Minibinder variants against a dinitrogenase cofactor biosynthesis protein

The target is the dinitrogenase iron-molybdenum cofactor biosynthesis domain-containing protein from Marinilabiliaceae.

Target sequence: MKACIPIMGNNTLQKERVANDFYKAQHYCIYDFDTDASVIYSLSDTNTIYMSLSEIKKQGIQIIITPNLRPMAAKILFENEIEVYKAVGNVTKENIDHYKRGLLQDFTETMIESKKDCASQSCASCSSSDSCH

Starting binder: NPNNVSPETREKFRRRFEEMVRLEGLEAVAADIPEAIGTMMMAFPDVPLAVVRRLVKELIKEFQQ

Predicted starting complex, target first:
């Protein structure tokens, strides 16, 4: 089982700062939970412009830990059995450690259910304190 | 109009794009086209990047009108 974390640059593996957005990163830390080893995956070292779903699956990535990810991307990853967790620390190792302790919030469960559909239903219920007339 | 896409795939692509706009808002989608392309590539891994890029740009243009 492996995790993928977007990182800011070419620094050391788990000590690297977490990049703010998953798809804007040029480098990714791929952490293997079975071996406790990390590798850097750099888009510049491949023929890919994006961290694609096929590449995620090819690398054996099942977990993404990122500060931000657009809601639709999180939904698609969940549909493909890839879990997405919200990064809380600025350093990659901190987030890996938090994940191991069950301390990271799941992006897909919270985002998919509550964000747009709740707002829609809230318009039908709470915002209907404005009169439906 | 990309010649590489069946009518069914084009319709599915449009529906997913609409869902993205509904979840995120058109302004957010249009403000970062590379991210929108990457997202749609995830949903349609069998559609070539050049086609996805073209469809995303066409749909953004359509929705801004």
């Amino acid at each position: 089982m492996k995790a993928c974390i977007p990182i800011m640059g070419n620094n050391t593996l788990q000590k690297e700062r977490v990049a703010n957005d998953f798809y804007k990163a040029q480098h990714y830390c791929i952490y293997d939970f079975d071996t406790d080893a990390s590798v850097i995956y750099s888009l510049s070292d491949t023929n890919t412009i994006y961290m694609s779903l096929s590449e995620i699956k090819k690398q054996g990535i099942q977990i993404i830990i990122t500060p931000n990810l657009r809601p639709m991307a999180a939904k698609i990853l969940f549909e493909n059995e890839i879990e997405v967790y919200k990064a809380v620390g600025n350093v990659t190792k901190e987030n890996i450690d938090h994940y191991k302790r069950g301390l990271l919030q799941d992006f897909t469960e919270t985002m998919i259910e509550s964000k747009k559909d709740c707002a829609s239903q809230s318009c039908a219920s709470c915002s209907s304190s404005d009169s439906c007339h | 109009n990309p010649n590489n896409v069946s009518p069914e795939t084009r319709e599915k692509f449009r529906r997913r794009f609409e869902e993205m706009v509904r979840l995120e808002g058109l302004e957010a989608v249009a403000a970062d086209i590379p991210e929108a392309i990457g997202t749609m590539m995830m949903a349609f891994p069998d559609v070539p990047l050049a086609v996805v890029r073209r469809l995303v740009k066409e749909l953004i243009k359509e929705f801004q009108q």

All structures and binding effects described here are computed rather than measured.

The first variant makes two swaps in the binder, M42I and R53F, and ranks about level with the parent sequence. On helix 3, M42 lies against the target's Y23, L53, I76 and L77. Isoleucine covers much the same hydrophobic patch, trading L77 for A73, which may be why little changes. Binder position 53 has no lasting contact either way. Neither swap is kept.

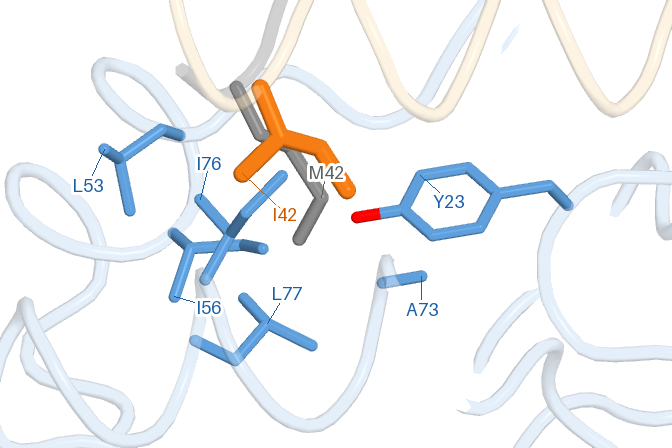
M42I, with the old side chain in gray, the new one in orange and target residues Y23, L53, I56, A73, I76 and L77 in blue. Dashes in these pictures mark polar contacts in a single prediction; the text follows the consensus of the predictions, so the two can differ.

R22K with M42V is predicted to weaken binding and is set aside. The variant cannot be placed reliably on the target, so its contacts are unknown. Since binder R22 had no stable partner, one reading is that valine is too short to fill methionine's place, though the swaps are not separated.

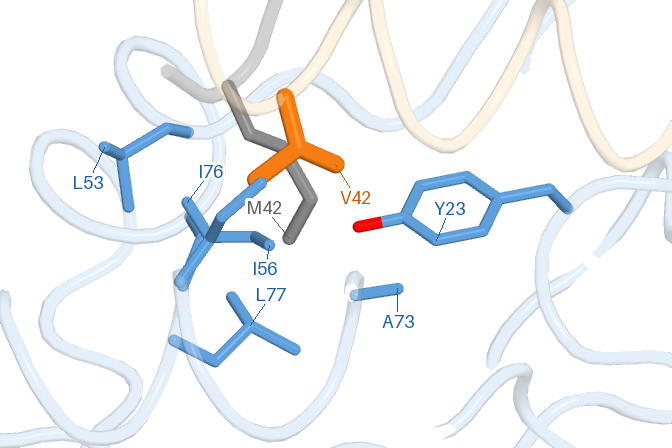
M42V among target residues Y23, L53, A73, I76 and L77.

L49V leaves predicted affinity essentially unchanged. Both side chains reach from helix 4 to the target's Y50, so this contact seems to tolerate a smaller hydrophobic group. The parent sequence keeps leucine.

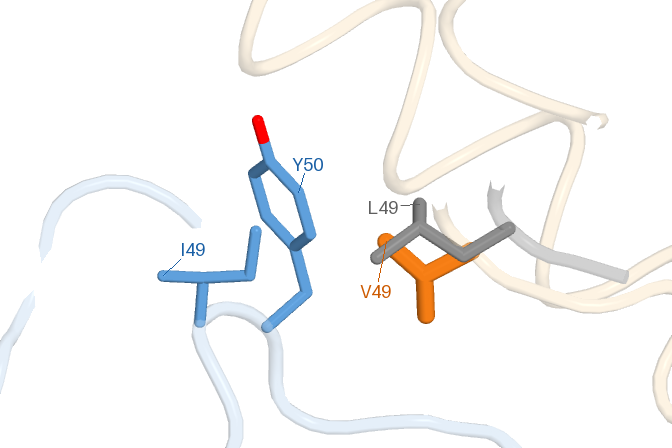
L49V beside target residues I49 and Y50.

E24D with A28T is predicted to strengthen binding greatly. On helix 1, E24 touched the target's R70 and P71, formed a salt bridge with R70 and hydrogen-bonded to the backbone of M72. The shorter aspartate keeps that hydrogen bond and still touches R70, but gives up P71 and the salt bridge. On helix 2, threonine retains alanine's backbone hydrogen bond to R70 and also rests against the arginine. A closer fit around R70 may explain the gain, but neither swap can be credited alone. Both enter the parent sequence.

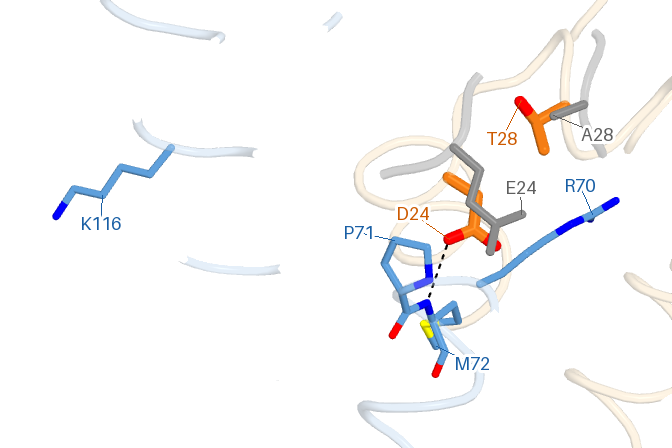
E24D and A28T with target residues R70, P71 and M72.

V29Y ranks lower. Valine on helix 2 only grazed the target's R70, whereas tyrosine presses against it. Meanwhile, binder D24 loses its packing with R70 and T28 loses its backbone hydrogen bond, suggesting that the ring disturbs its neighbours' fit. Valine stays.

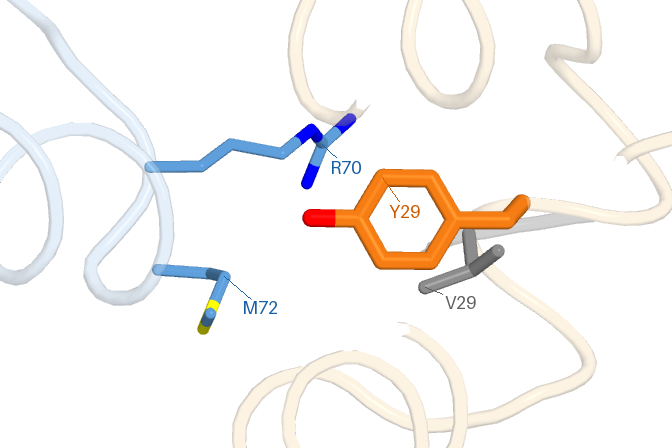
V29Y near target residues R70 and M72.

E35D underperforms in silico and is dropped. On helix 3, the parent's glutamate lies across the target's Y23 and R70. Aspartate leaves Y23 and forms a salt bridge to R70. Binder D24 also gains a salt bridge there and T39 gains packing, but T28 loses its hold on the arginine. Apparently the added charge pairing does not repay the lost contacts.

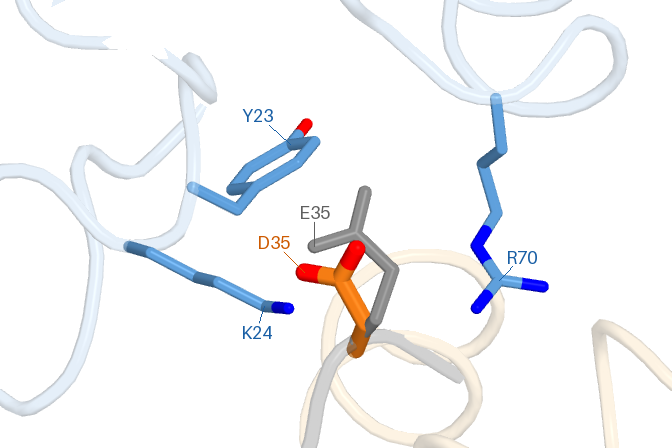
E35D with target residues Y23, K24 and R70.

With E19D, M20K and E35S together, predicted affinity falls sharply. In the parent, E19 and M20 on helix 1 both cover the target's M72, E19 forms a salt bridge with K75, and E35 meets Y23 and R70. No dependable bound arrangement emerges for the variant. Putting a charge beside the nonpolar M72 is a plausible cost, but shortening the other side chains could also matter. None is kept.

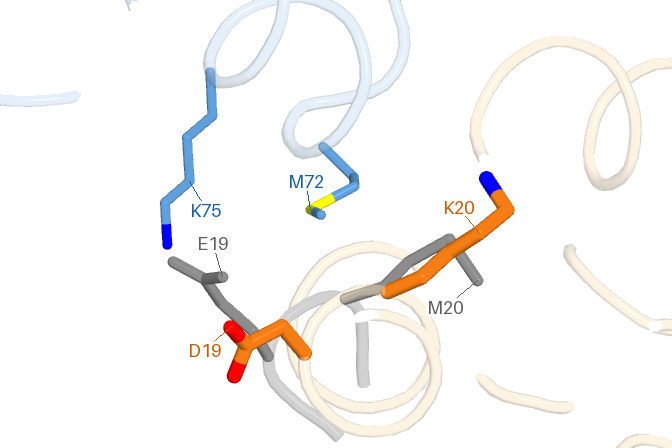
E19D and M20K beside target residues M72 and K75.

The variant carrying E19R, R22W and D24K is a far poorer predicted binder, and its position on the target is uncertain. Binder E19 and D24 faced the target's K75 and R70, so reversing their charges probably brings repulsion. The role of tryptophan, at a position that had no consistent contact, is unclear. The parent sequence stands.

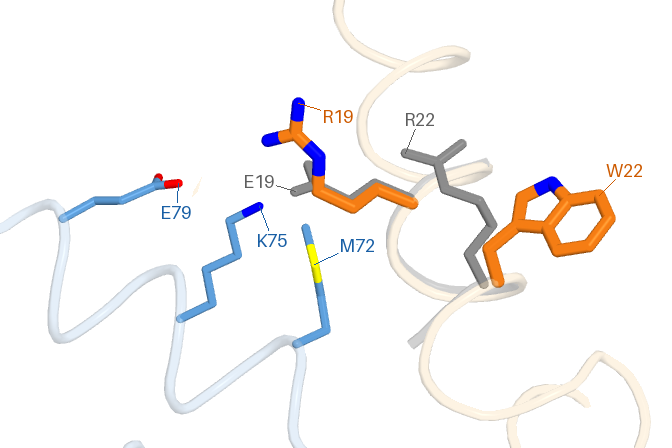
R22W and E19R, with the variant overlaid on the parent's pose, near target residues M72, K75 and E79.

P34S, A36S and M42L, all on helix 3, together outperform the parent in silico. S34 keeps proline's backbone hydrogen bond to the target's Y50 and adds one through its side chain. S36 hydrogen-bonds to R70, which alanine scarcely reached. L42 contacts the target's Y23, L53, A73, I76 and L77, where methionine in this parent met only A73 and L77. Binder D24 also gains a salt bridge to R70. Either the polar contacts or the broader packing could be responsible, and all three swaps are carried forward.

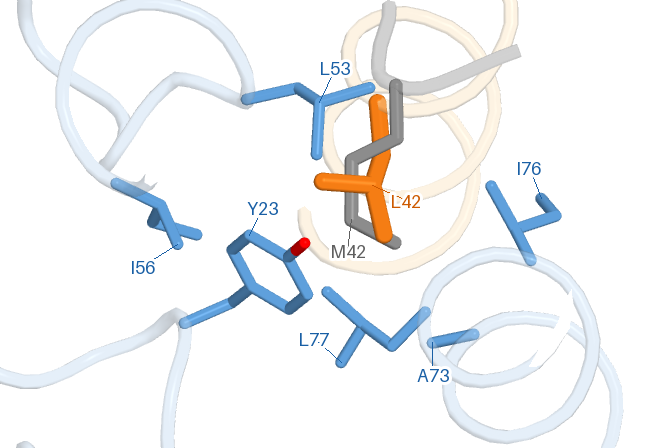
M42L among target residues Y23, L53, A73, I76 and L77.

D24S is predicted to weaken binding. Serine merely brushes the target's R70 and P71, giving up aspartate's salt bridge to R70 and its hydrogen bond to the M72 backbone. Binder E19 and T28 lose packing too. New hydrogen bonds from E35 to the target's backbone at Y23 and K24, and a contact between binder M41 and target Y50, do not appear to compensate. Aspartate stays.

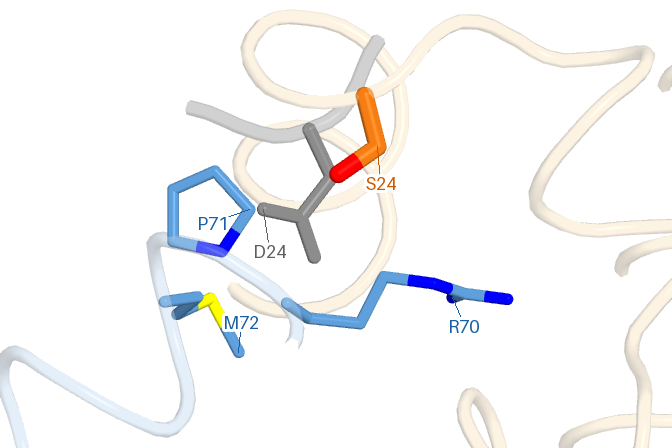
D24S beside target residues R70, P71 and M72.

M20R ranks far lower and is discarded. Methionine lay against the target's M72, while the arginine variant has no trustworthy placement. This lone swap suggests that a positive charge is poorly tolerated at this nonpolar contact, consistent with the earlier variant containing M20K.

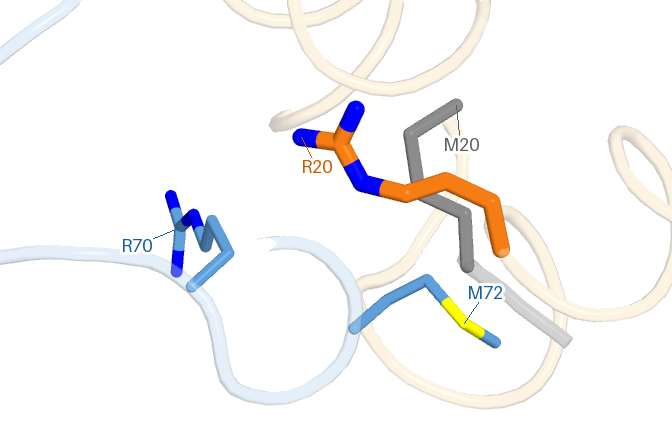
M20R near target residues R70 and M72.

With S36W, predicted affinity falls steeply. Serine offered a small hydrogen-bonding group to the target's R70. A bulky indole probably cannot fit there, although the modelled complex is too uncertain to show a particular clash. Serine is retained.

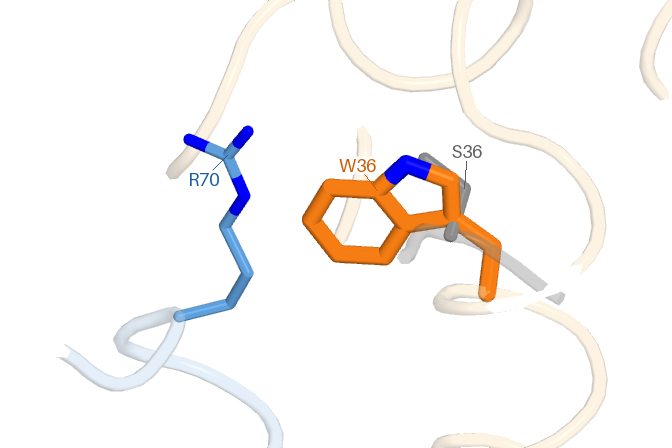
S36W next to target residue R70.

Combining R16Q, S34G and S36D gives a much poorer predicted binder. On helix 1, Q16 still touches the target's M72 but lacks arginine's salt bridge to E79. G34 loses the hydrogen bonds to target Y50, and glycine may also loosen helix 3. D36 replaces serine's hydrogen bond to R70 with a salt bridge, which does not rescue the combination. The loss cannot be pinned on one swap, and none is kept.

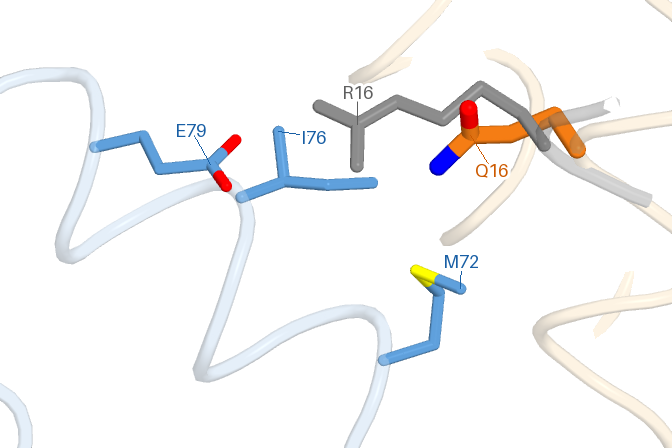
R16Q with target residues M72, I76 and E79.

L42M makes no appreciable difference to predicted binding, so leucine stays. Methionine loses the target's L53 but keeps Y23, A73, I76 and L77. Because this reversal costs so little, the earlier gain from P34S, A36S and M42L probably owes more to one or both serines.

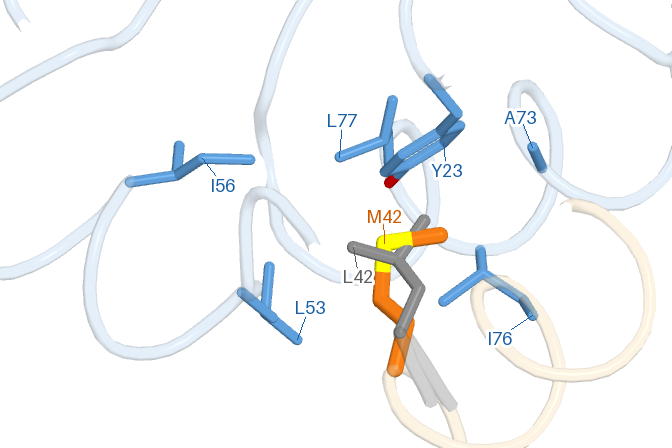
L42M among target residues Y23, L53, A73, I76 and L77.

With T39V, predicted affinity rises. Threonine on helix 3 sat against the target's M72 and A73. Valine keeps both and adds R70, while binder D24 gains packing with M72. The R70 contact came and went with threonine without tracking the outcomes, so the likelier benefit is replacing a hydroxyl with a methyl in nonpolar surroundings. The swap joins the parent sequence.

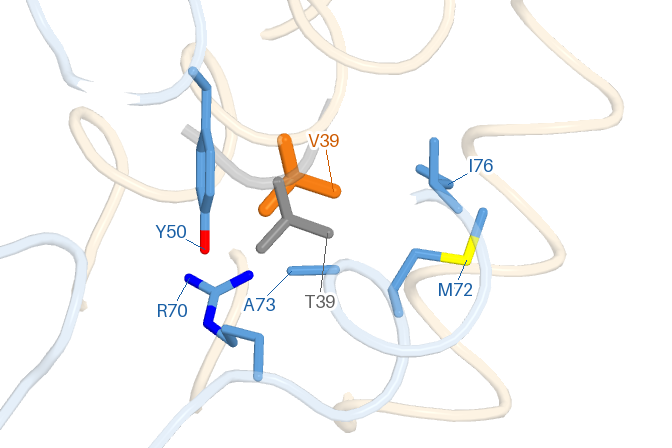
T39V with target residues Y50, R70, M72, A73 and I76.

E8A, I33T and K57E together rank about the same as the parent and are not adopted. These positions, on helices 1, 3 and 4, make no persistent target contact before or after. Binder T28 loses its backbone hydrogen bond to R70, so that bond alone is unlikely to explain the V29Y and E35D results.

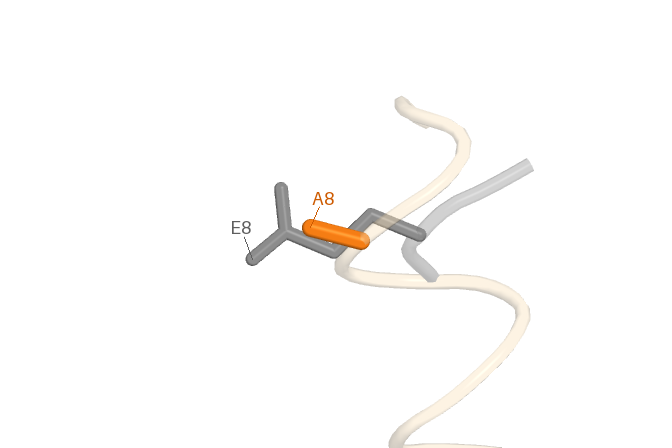
E8A, with no target residue close enough to be drawn.

The best design overall carries E24D, A28T, P34S, A36S, T39V and M42L. It ranks far higher than the starting binder, and its interface is predicted with confidence.

Final binder: NPNNVSPETREKFRRRFEEMVRLDGLETVAADISESIGVMMLAFPDVPLAVVRRLVKELIKEFQQ

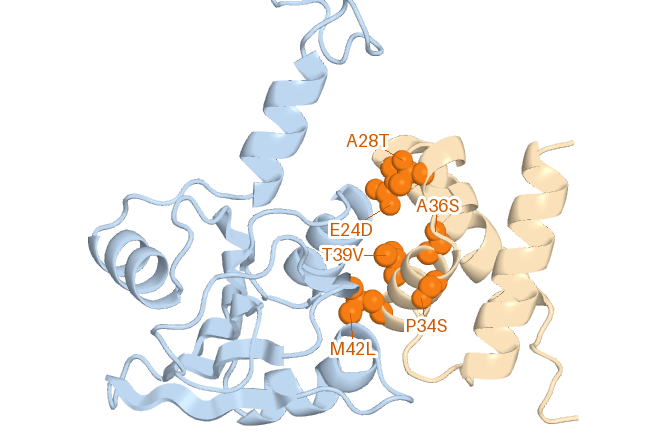
The whole final complex, with the target in pale blue, the binder in pale orange and side chains that differ from the start as orange spheres.

The predictions favor a binder that surrounds the target's R70 with compact polar side chains: aspartate at 24, which also bonds to the M72 backbone, threonine at 28 and serine at 36. Serine at 34 adds hydrogen bonds to a target tyrosine, although its partner is unsettled, being Y50 earlier and Y23 in the final complex. These residues arrived in groups, so their individual shares are uncertain.

Beside that polar cluster, the predictions favor nonpolar side chains: methionine at binder position 20 against the target's M72, valine at 39 against M72 and A73, and leucine or methionine at 42 on the patch around I76 and L77. Binder R16 and E19 complement the target's E79 and K75, and the combinations that replaced them ranked far lower.

The swaps to avoid, on these predictions, put positive charge at binder position 20 and probably at 19 or 24, place large rings at 29 or 36, remove the acid at 24, or shorten E35. Valine at 42 is also suspect. An extra salt bridge to R70 does not by itself ensure higher predicted affinity, and the fit of the surrounding side chains seems to matter more.